# Nanobody mutants against a cupin type-2 domain-containing protein

Target, a cupin type-2 domain-containing protein: MKTKKENRDLNCNFFSDQRGEIYINKFKGIEFNVIFTKAGGYRAGDYHPTEQYSIILKGKIKLTLRQKNKDVSKQYGPNKLIIIPPNTPHLYKFITDTVIVEWLAGHYRAQYYEPYRKIINNQLEN

Starting nanobody, numbered sequentially along the chain: QVQLQESGGGLVQAGGSLRLSCAASGNIFSRMQYGWYRQAPGKEREFVAAISSDGYPDYADSVKGRFTISRDNAKNTVYLQMNSLKPEDTAVYYCASFQFDYWGQGTQVTVSS

Computed backbone of the complex, before any changes:
């Protein structure tokens, strides 16, 4: 009987879940993501060995960084370049429905920062 | 949608070897970092190894020199070669896609003395 084209169709360069969508892009050698997240969502809880760059196209977030053994939070709206330093754990809380363009100074490398992962898990209950 | 399926776990004597595999579905595999976390009963999960899209590996100190992570982009598969296994390596091993916060269902590794 016919197989329903389950895993052989050309997939778009995106992924979606209950939080929203991530579009994975490459243009002229530059890899970047366009990220749609619904209000109330959380993302990240990780850190990278390189700088991370983000620009909010629409919406508002609360960004928390772990710096010098303290959590430092700031809200960000559109049209500002956000730079997260290397090896800096960070957590996004999406205050509104938000669209972000994001990339790294290199290929994506990450590890989870468990204290922020625990915050997410305690609030969301997998 | 991305799905992750681990295999290769089992029971092995201390000093032995196992090779874990993680098959990923979807056509964006080559752009993703994948890796392995493990969780023993009563303990928090812990990082084991990760491999970037361009093949750069990262390892936890406890496994450096014993474990090797690799990837085969043609087969959409990530491997974890585990050598010189110790009883403290006993855990459920999970494959993870870091960009999407996606986890497999895990594969049990049991190392007997």
């Amino acid at each position: 009987m016919k197989t329903k084209k389950e895993n052989r169709d050309l997939n778009c360069n995106f992924f979606s879940d209950q939080r929203g969508e991530i579009y994975i892009n490459k243009f002229k050698g530059i890899e970047f993501n366009v990220i749609f997240t619904k209000a109330g969502g959380y993302r990240a809880g990780d850190y990278h060995p390189t700088e991370q760059y983000s620009i909010i196209l629409k919406g508002k977030i609360k960004l928390t960084l772990r710096q010098k053994n303290k959590d430092v939070s700031k809200q960000y709206g559109p049209n500002k370049l956000i730079i997260i330093p290397p090896n800096t754990p960070h957590l996004y809380k999406f205050i509104t429905d938000t669209v972000i363009v994001e990339w790294l100074a290199g290929h994506y490398r990450a590890q989870y920062y468990e204290p922020y992962r625990k915050i997410i898990n305690n609030q969301l209950e997998n | 949608q991305v799905q992750l399926q681990e295999s290769g776990g089992g029971l092995v004597q201390a000093g032995g070897s196992l090779r874990l595999s993680c098959a990923a579905s979807g056509n964006i595999f080559s752009r993703m970092q994948y890796g392995w976390y493990r969780q023993a009963p009563g303990k928090e999960r812990e990082f084991v190894a990760a491999i970037s899209s361009d093949g750069y590996p990262d390892y936890a100190d406890s496994v450096k020199g014993r474990f090797t992570i690799s990837r085969d982009n043609a087969k959409n598969t990530v491997y974890l070669q585990m050598n010189s296994l110790k009883p403290e390596d006993t855990a459920v091993y999970y494959c993870a896609s870091f960009q999407f916060d996606y986890w497999g269902q895990g594969t049990q590794v049991t190392v007997s003395s």

All structures and changes in binding reported here were predicted, and none was measured.

## The CDR2 and CDR3 contacts

When Tyr56 to Asp and Asp101 to Gln were modeled together in the starting nanobody, the complex was greatly destabilized. In CDR2, Tyr56 had packed on the target's Arg109, whereas Asp only grazed His107. In CDR3, Gln101 gave up a salt bridge with the target's Arg117 and lay against Phe15. The pose shifted, and either mutation could have been responsible.

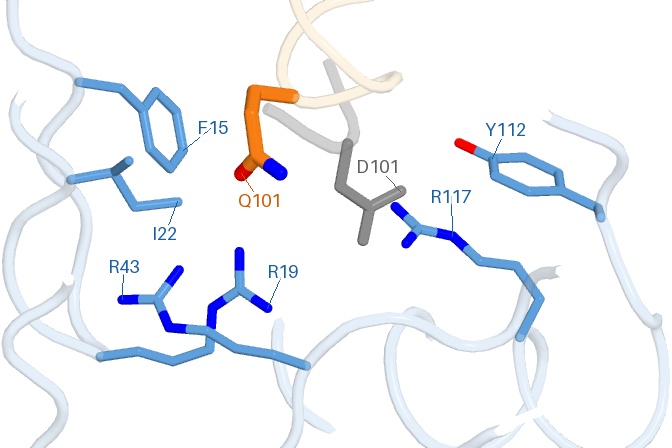
Asp101 to Gln near the target's Phe15, Arg19 and Arg117, with the old side chain gray, the new one orange and target residues blue. The close-ups each come from a single predicted structure, whose polar contacts are dashed; a bond that most other predictions lack is treated as absent in the text.

The model output for Tyr56 to Gly with Asp101 to Ser was impaired binding. Ser101 reached the target's Arg117 with a hydrogen bond in place of the salt bridge, while Gly56 hardly met Arg109. This mutant again removed both a ring and a charge, so their costs could not be separated.

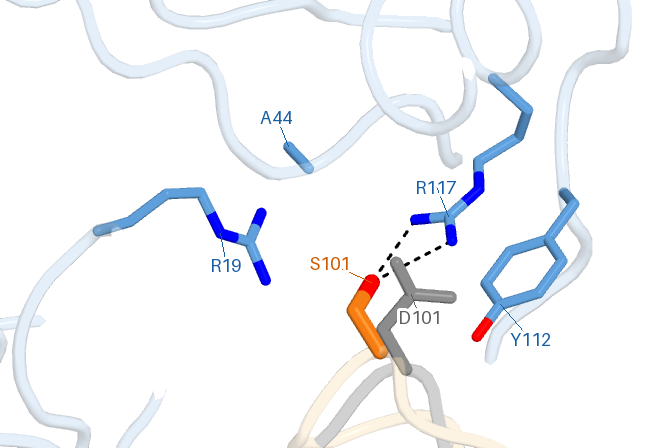
Asp101 to Ser near the target's Arg19, Tyr112 and Arg117.

For Asp54 to Gly in CDR2, predicted affinity declined from the current lead, still the starting design. Asp54 had rested against the target's His107, and glycine kept little of that contact. The binder's Tyr56 also left Arg109, suggesting that the aspartate helped hold the loop in place.

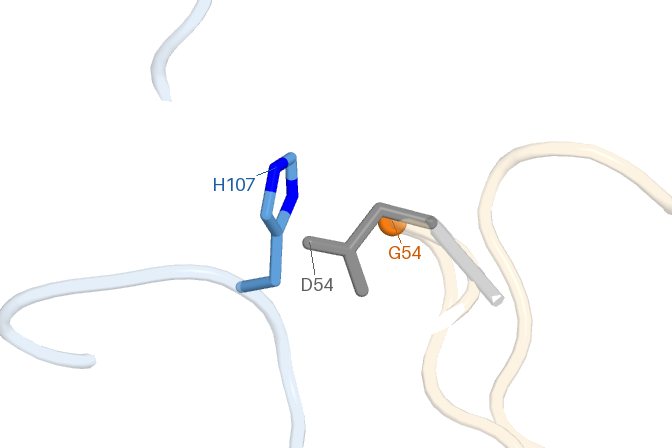
Asp54 to Gly beside the target's His107.

## CDR1 and position 101

The mutant combining Gly26 to Ser and Arg31 to Trp, both in CDR1, was predicted to be better able to bind. Arg31 had packed on the target's Ile24 and hydrogen-bonded to its backbone. Tryptophan lost that bond but spread across Asn11, Cys12, Asn13 and Ile24, a surface that plausibly suited a broad, flat ring. Binder position 26 made no lasting contact in either form, though an indirect contribution remained possible. Both mutations were carried forward in the new lead.

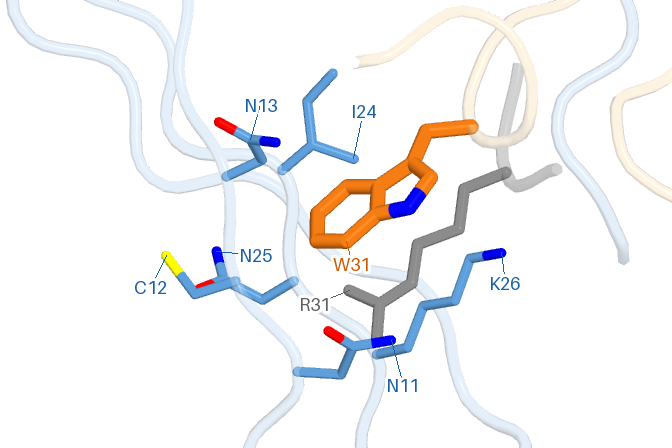
Arg31 to Trp among the target's Asn11, Cys12, Asn13 and Ile24.

Modeling Asp101 to Arg strongly destabilized the complex. In the current lead, Asp101 formed salt bridges with the target's Arg19 and Arg117 and packed on Arg117 and Leu124. Arginine retained only the Leu124 contact, probably because its positive charge was repelled by the target arginines.

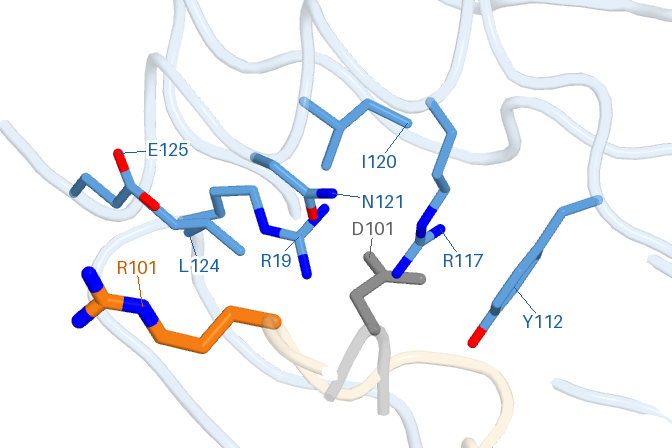
Asp101 to Arg near the target's Arg19, Arg117 and Leu124.

For Ile28 to Asn with Gln33 to Trp, both in CDR1, the model indicated severely impaired binding. Asn28 stayed on the target's Asn13 and added a hydrogen bond to it. Trp33 kept the packing on Tyr108 but lost glutamine's contact with Arg109 and its hydrogen bond to the Ala110 backbone. That made position 33 the likelier cause, although it was not tested alone.

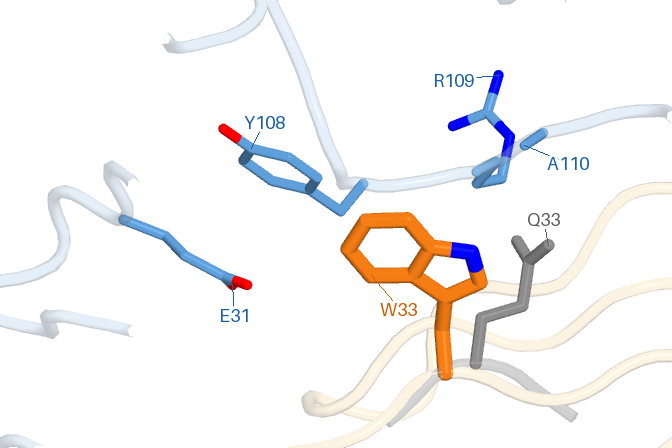
Gln33 to Trp beside the target's Tyr108, Arg109 and Ala110.

## CDR2 and the surface around Arg109

With Ser52 to Gly, computed affinity fell below that of the current lead. Ser52 had only brushed the target's Tyr108 and Arg109, and glycine made no persistent contact. The binder's Asp54 also lost a hydrogen bond to His107, so the added backbone flexibility may have loosened the loop.

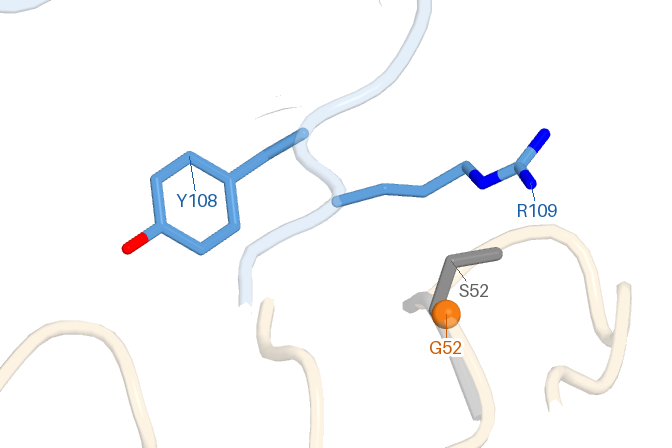
Ser52 to Gly near the target's Tyr108 and Arg109.

The Ser53 to Thr mutant was expected to be less able to bind. Serine lay at the edge of contact with the target's Lys26 and Glu31, and threonine just reached Glu31. So small a difference in contacts did not explain the decline.

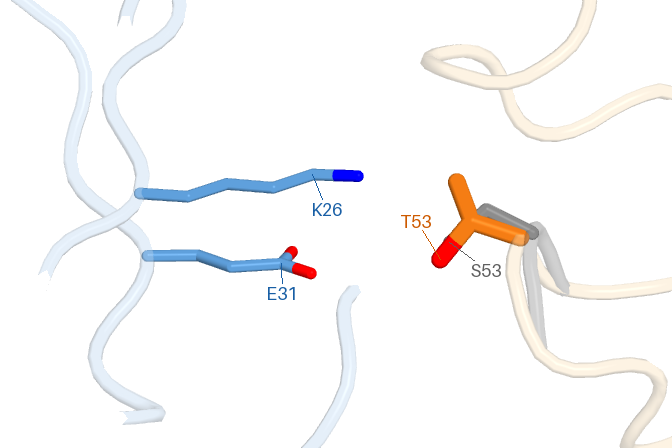
Ser53 to Thr near the target's Lys26 and Glu31.

When Asp58 to Tyr and Gln99 to Trp were modeled, the complex became far less stable. Tyr58 exchanged a salt bridge with the target's Arg109 for packing on Arg109 and Gln111 and a hydrogen bond to the Ala110 backbone. In CDR3, Trp99 kept glutamine's contact with the target's Tyr108 and added Phe15, Ile22 and Asn33, while the binder's Phe100 came off Ile24. The added bulk may have displaced neighbors, but the wider contacts offered no clear explanation.

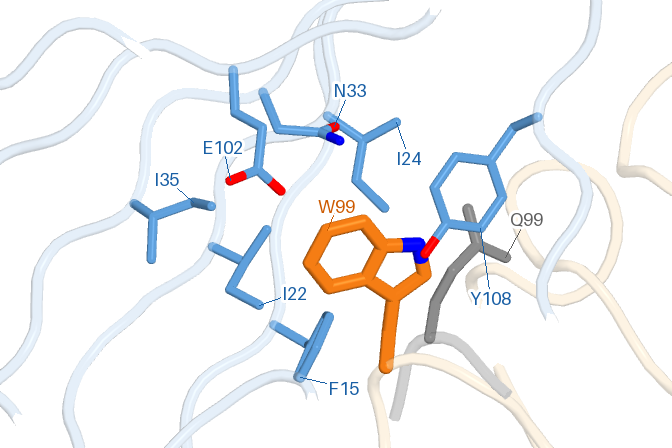
Gln99 to Trp among the target's Phe15, Ile22, Asn33 and Tyr108.

The model gave weaker binding for Ile28 to Leu with Asp58 to Asn. Leu28 kept the contact with the target's Asn13 and extended to Phe15. Asn58 lost the Arg109 salt bridge and only skimmed Gln111. Giving up that bridge with little in return was the more plausible cause.

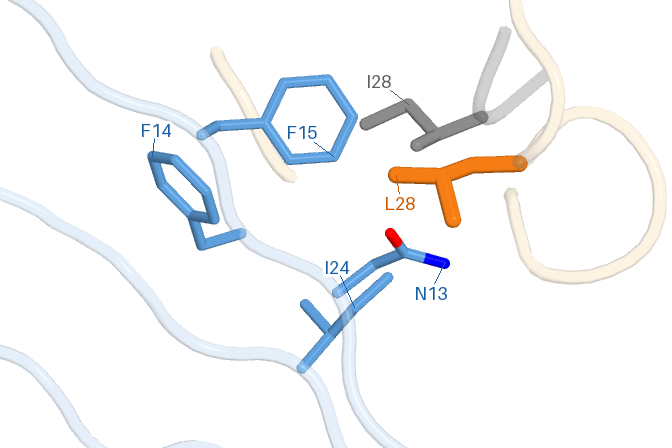
Ile28 to Leu beside the target's Asn13 and Phe15.

For Asp58 to Leu with Asp101 to Tyr, predicted affinity improved over the current lead. Both aspartates' salt bridges disappeared. Leu58 instead packed on the target's Pro49, Arg109 and Gln111, while Tyr101 packed on Tyr112, Arg117 and Asn121 and hydrogen-bonded to Glu114. Arginine offers a flat face and a hydrocarbon stem as well as a charge, so close packing may have replaced charge pairing. The pose also shifted, bringing the binder's Ser30 into hydrogen bonds with the target's Glu6 and taking Phe100 off Ile24. Neither mutation could be credited alone, and both were carried forward.

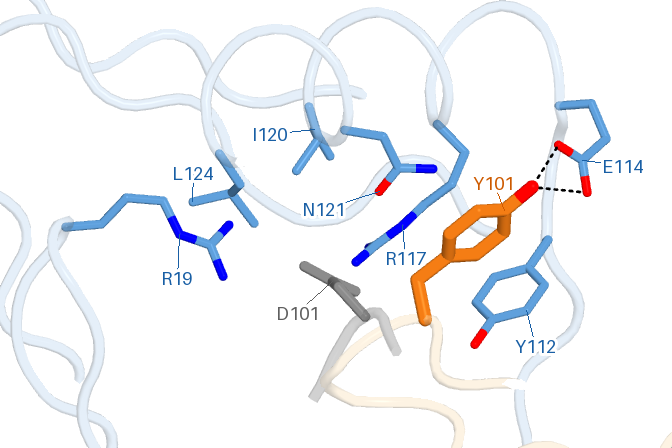
Asp101 to Tyr among the target's Tyr112, Glu114, Arg117 and Asn121.

## CDR1 and the target's N-terminal segment

The Ile28 to Val mutant was predicted to bind about as well as the current lead. Isoleucine now touched the target's Asn13 and Phe15, and the shorter valine kept only Phe15, suggesting that the Asn13 contact mattered little. The lead retained isoleucine.

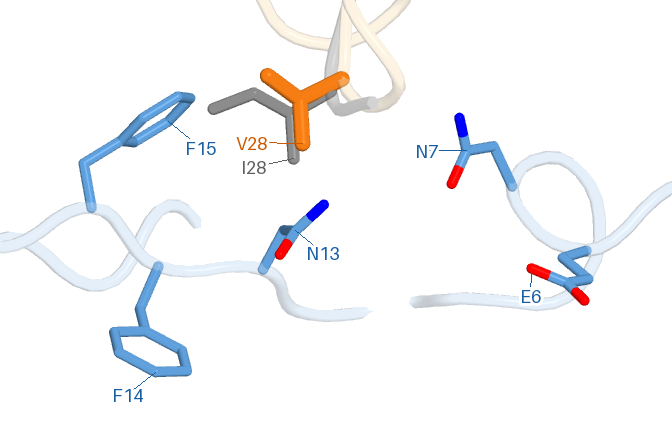
Ile28 to Val near the target's Asn13 and Phe15.

When Trp31 to Val was modeled, the complex was sharply destabilized. Tryptophan had covered the target's Leu10 through Asn13, plus Ile24 and Lys26, and hydrogen-bonded to Glu6. Valine reached only Asn13 and Ile24. The pose moved, and the binder's Ser30 lost its bonds to Glu6. This single mutation supported the view that the large ring anchored CDR1.

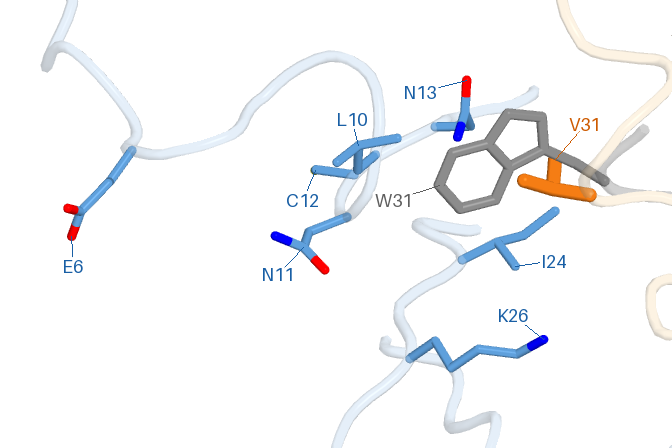
Trp31 to Val against the target's Glu6, Leu10 through Asn13, Ile24 and Lys26.

## The loops facing Lys26, His107 and Glu6

The model output for Ser53 to Tyr with Pro57 to Glu was greatly impaired binding. Ser53 had hydrogen-bonded to the target's Lys26, whereas tyrosine bonded to Glu31 and His107 and packed on Glu31 and Tyr108. Glu57 lost the bond that the proline backbone had made with Arg109. The pose shifted, and CDR1 lost its Ser30 bonds to the target's Glu6. The bulky ring, the loss of a rigid proline, or both may have disturbed the fit.

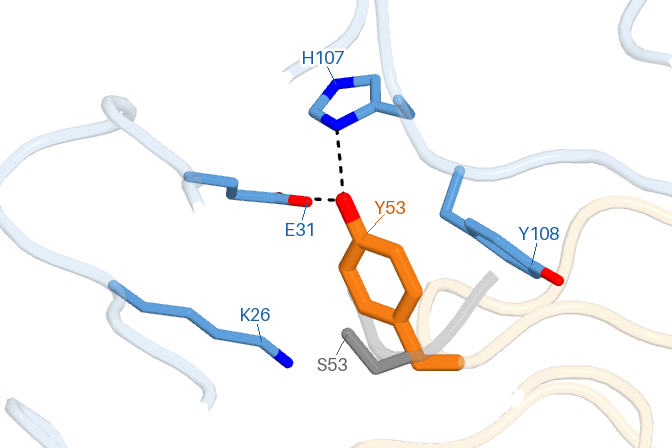
Ser53 to Tyr among the target's Lys26, Glu31, His107 and Tyr108.

For Asp54 to Glu, computed affinity declined from the current lead. Aspartate had packed on and hydrogen-bonded to the target's His107. The longer glutamate left it for a salt bridge with Lys26, which also put it near the like-charged Glu31. Together with the glycine mutant, this suggested that the short reach to His107 was what mattered.

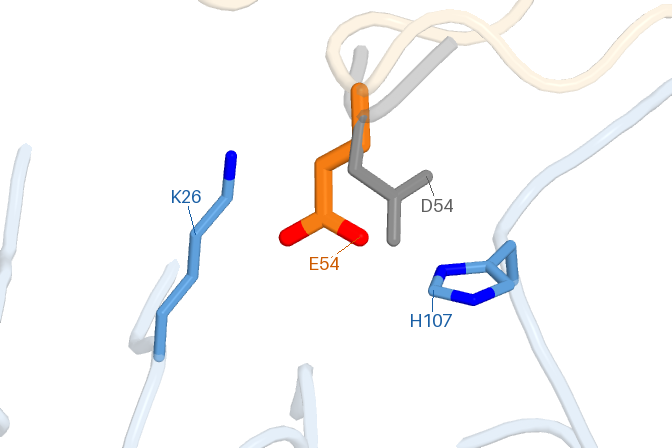
Asp54 to Glu near the target's Lys26 and His107.

The mutant carrying Ser30 to His and Ser52 to Leu was expected to be far less able to bind. Ser30 had held the target's Glu6 through its backbone and side chain, and Ser52 had sat lightly against His107, Tyr108 and Arg109. The mutant could not be placed reliably, so its contacts were unknown and crowding by the larger side chains remained a guess.

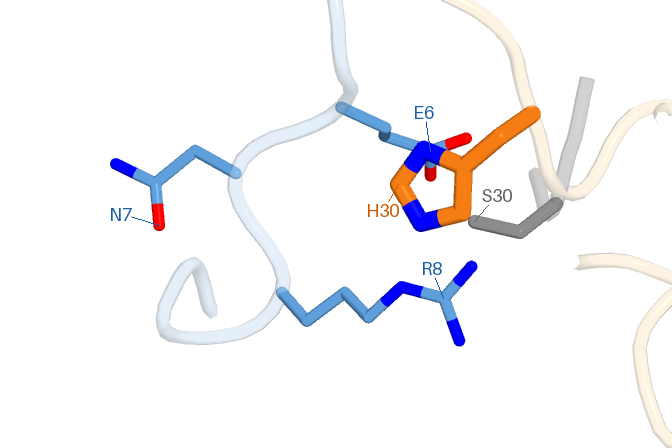
Ser30 to His, laid onto the earlier design's pose, near the target's Glu6, Asn7 and Arg8.

## The contacts at Phe15, Glu6 and Pro49

When Phe100 to Asn was modeled in CDR3, the complex was stabilized. Both side chains packed on the target's Phe15. Elsewhere, the binder's Asn27 gained contact with Lys4 and Gln99 returned to Tyr108, while Tyr101 lost its bond to Glu114. The ring, already off the target's Ile24, may have become dispensable, but the contacts did not clearly explain the gain. This mutant became the current lead.

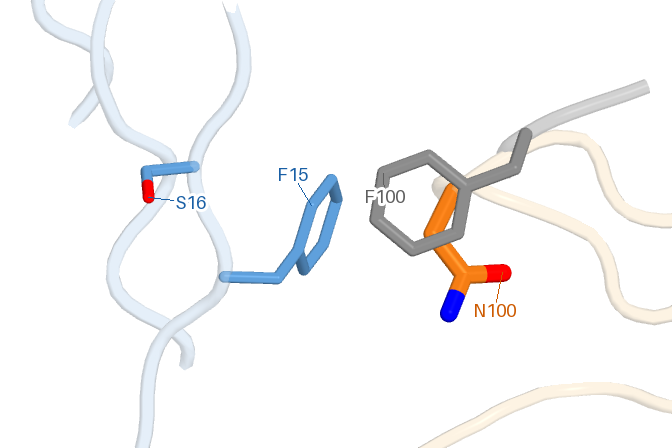
Phe100 to Asn beside the target's Phe15 and Ser16.

For Phe29 to Trp with Leu58 to Gly, the model indicated much poorer binding. The Phe29 backbone had hydrogen-bonded to the target's Glu6, and Leu58 had packed on Pro49, Arg109 and Gln111. No dependable pose emerged. Glycine had no side chain to supply that packing, and tryptophan might have distorted CDR1, but neither explanation could be checked.

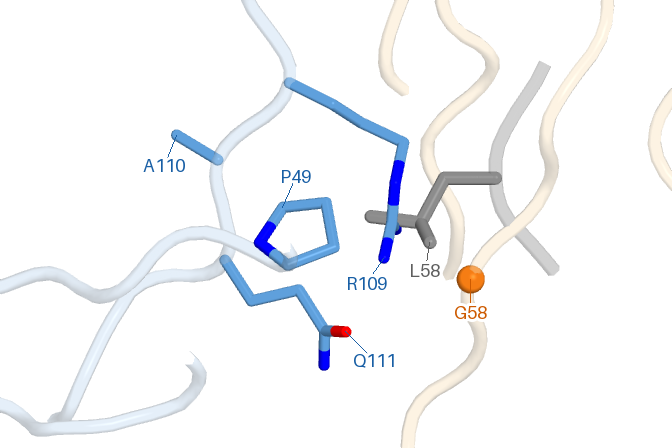
Leu58 to Gly near the target's Pro49, Arg109 and Gln111.

## The whole interface

The best design carried Gly26 to Ser, Arg31 to Trp, Asp58 to Leu, Phe100 to Asn and Asp101 to Tyr. It was predicted to bind far better than the starting nanobody, with a confidently modeled interface.

Final nanobody: QVQLQESGGGLVQAGGSLRLSCAASSNIFSWMQYGWYRQAPGKEREFVAAISSDGYPLYADSVKGRFTISRDNAKNTVYLQMNSLKPEDTAVYYCASFQNYYWGQGTQVTVSS

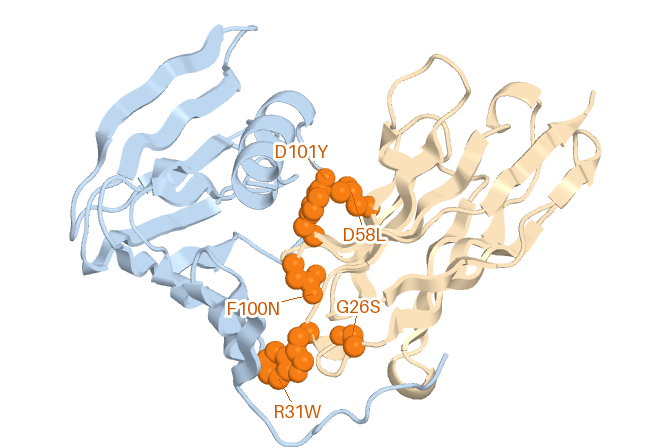
The final complex, with the target pale blue, the binder pale orange and side chains that differ from the start as orange spheres.

In CDR1, the predictions favored a large aromatic side chain at binder position 31, spread over the target's Leu10 through Asn13 and Ile24. Beside it, Ser30 bonded to the target's Glu6, and either isoleucine or valine served at position 28.

Along the target's His107 to Tyr112 stretch, they favored keeping the binder's Ser52, Ser53 and Asp54, and more tentatively Gln33. The framework residues Tyr37, Phe47 and Trp103 also packed here but were never varied. Leu58 and Tyr101, introduced as a pair, were preferred to aspartates against the target's Arg109 and Arg117, and in that setting asparagine was preferred to phenylalanine at position 100.

The predictions argued against a positive charge at binder position 101, a small side chain at 31, glycine at 52 or 54, and a longer acid at 54. Bulky replacements at 29, 30, 33, 52, 53 and 99 also fared badly, though only in paired mutants. Salt bridges appeared worth giving up only where well-fitted packing took their place.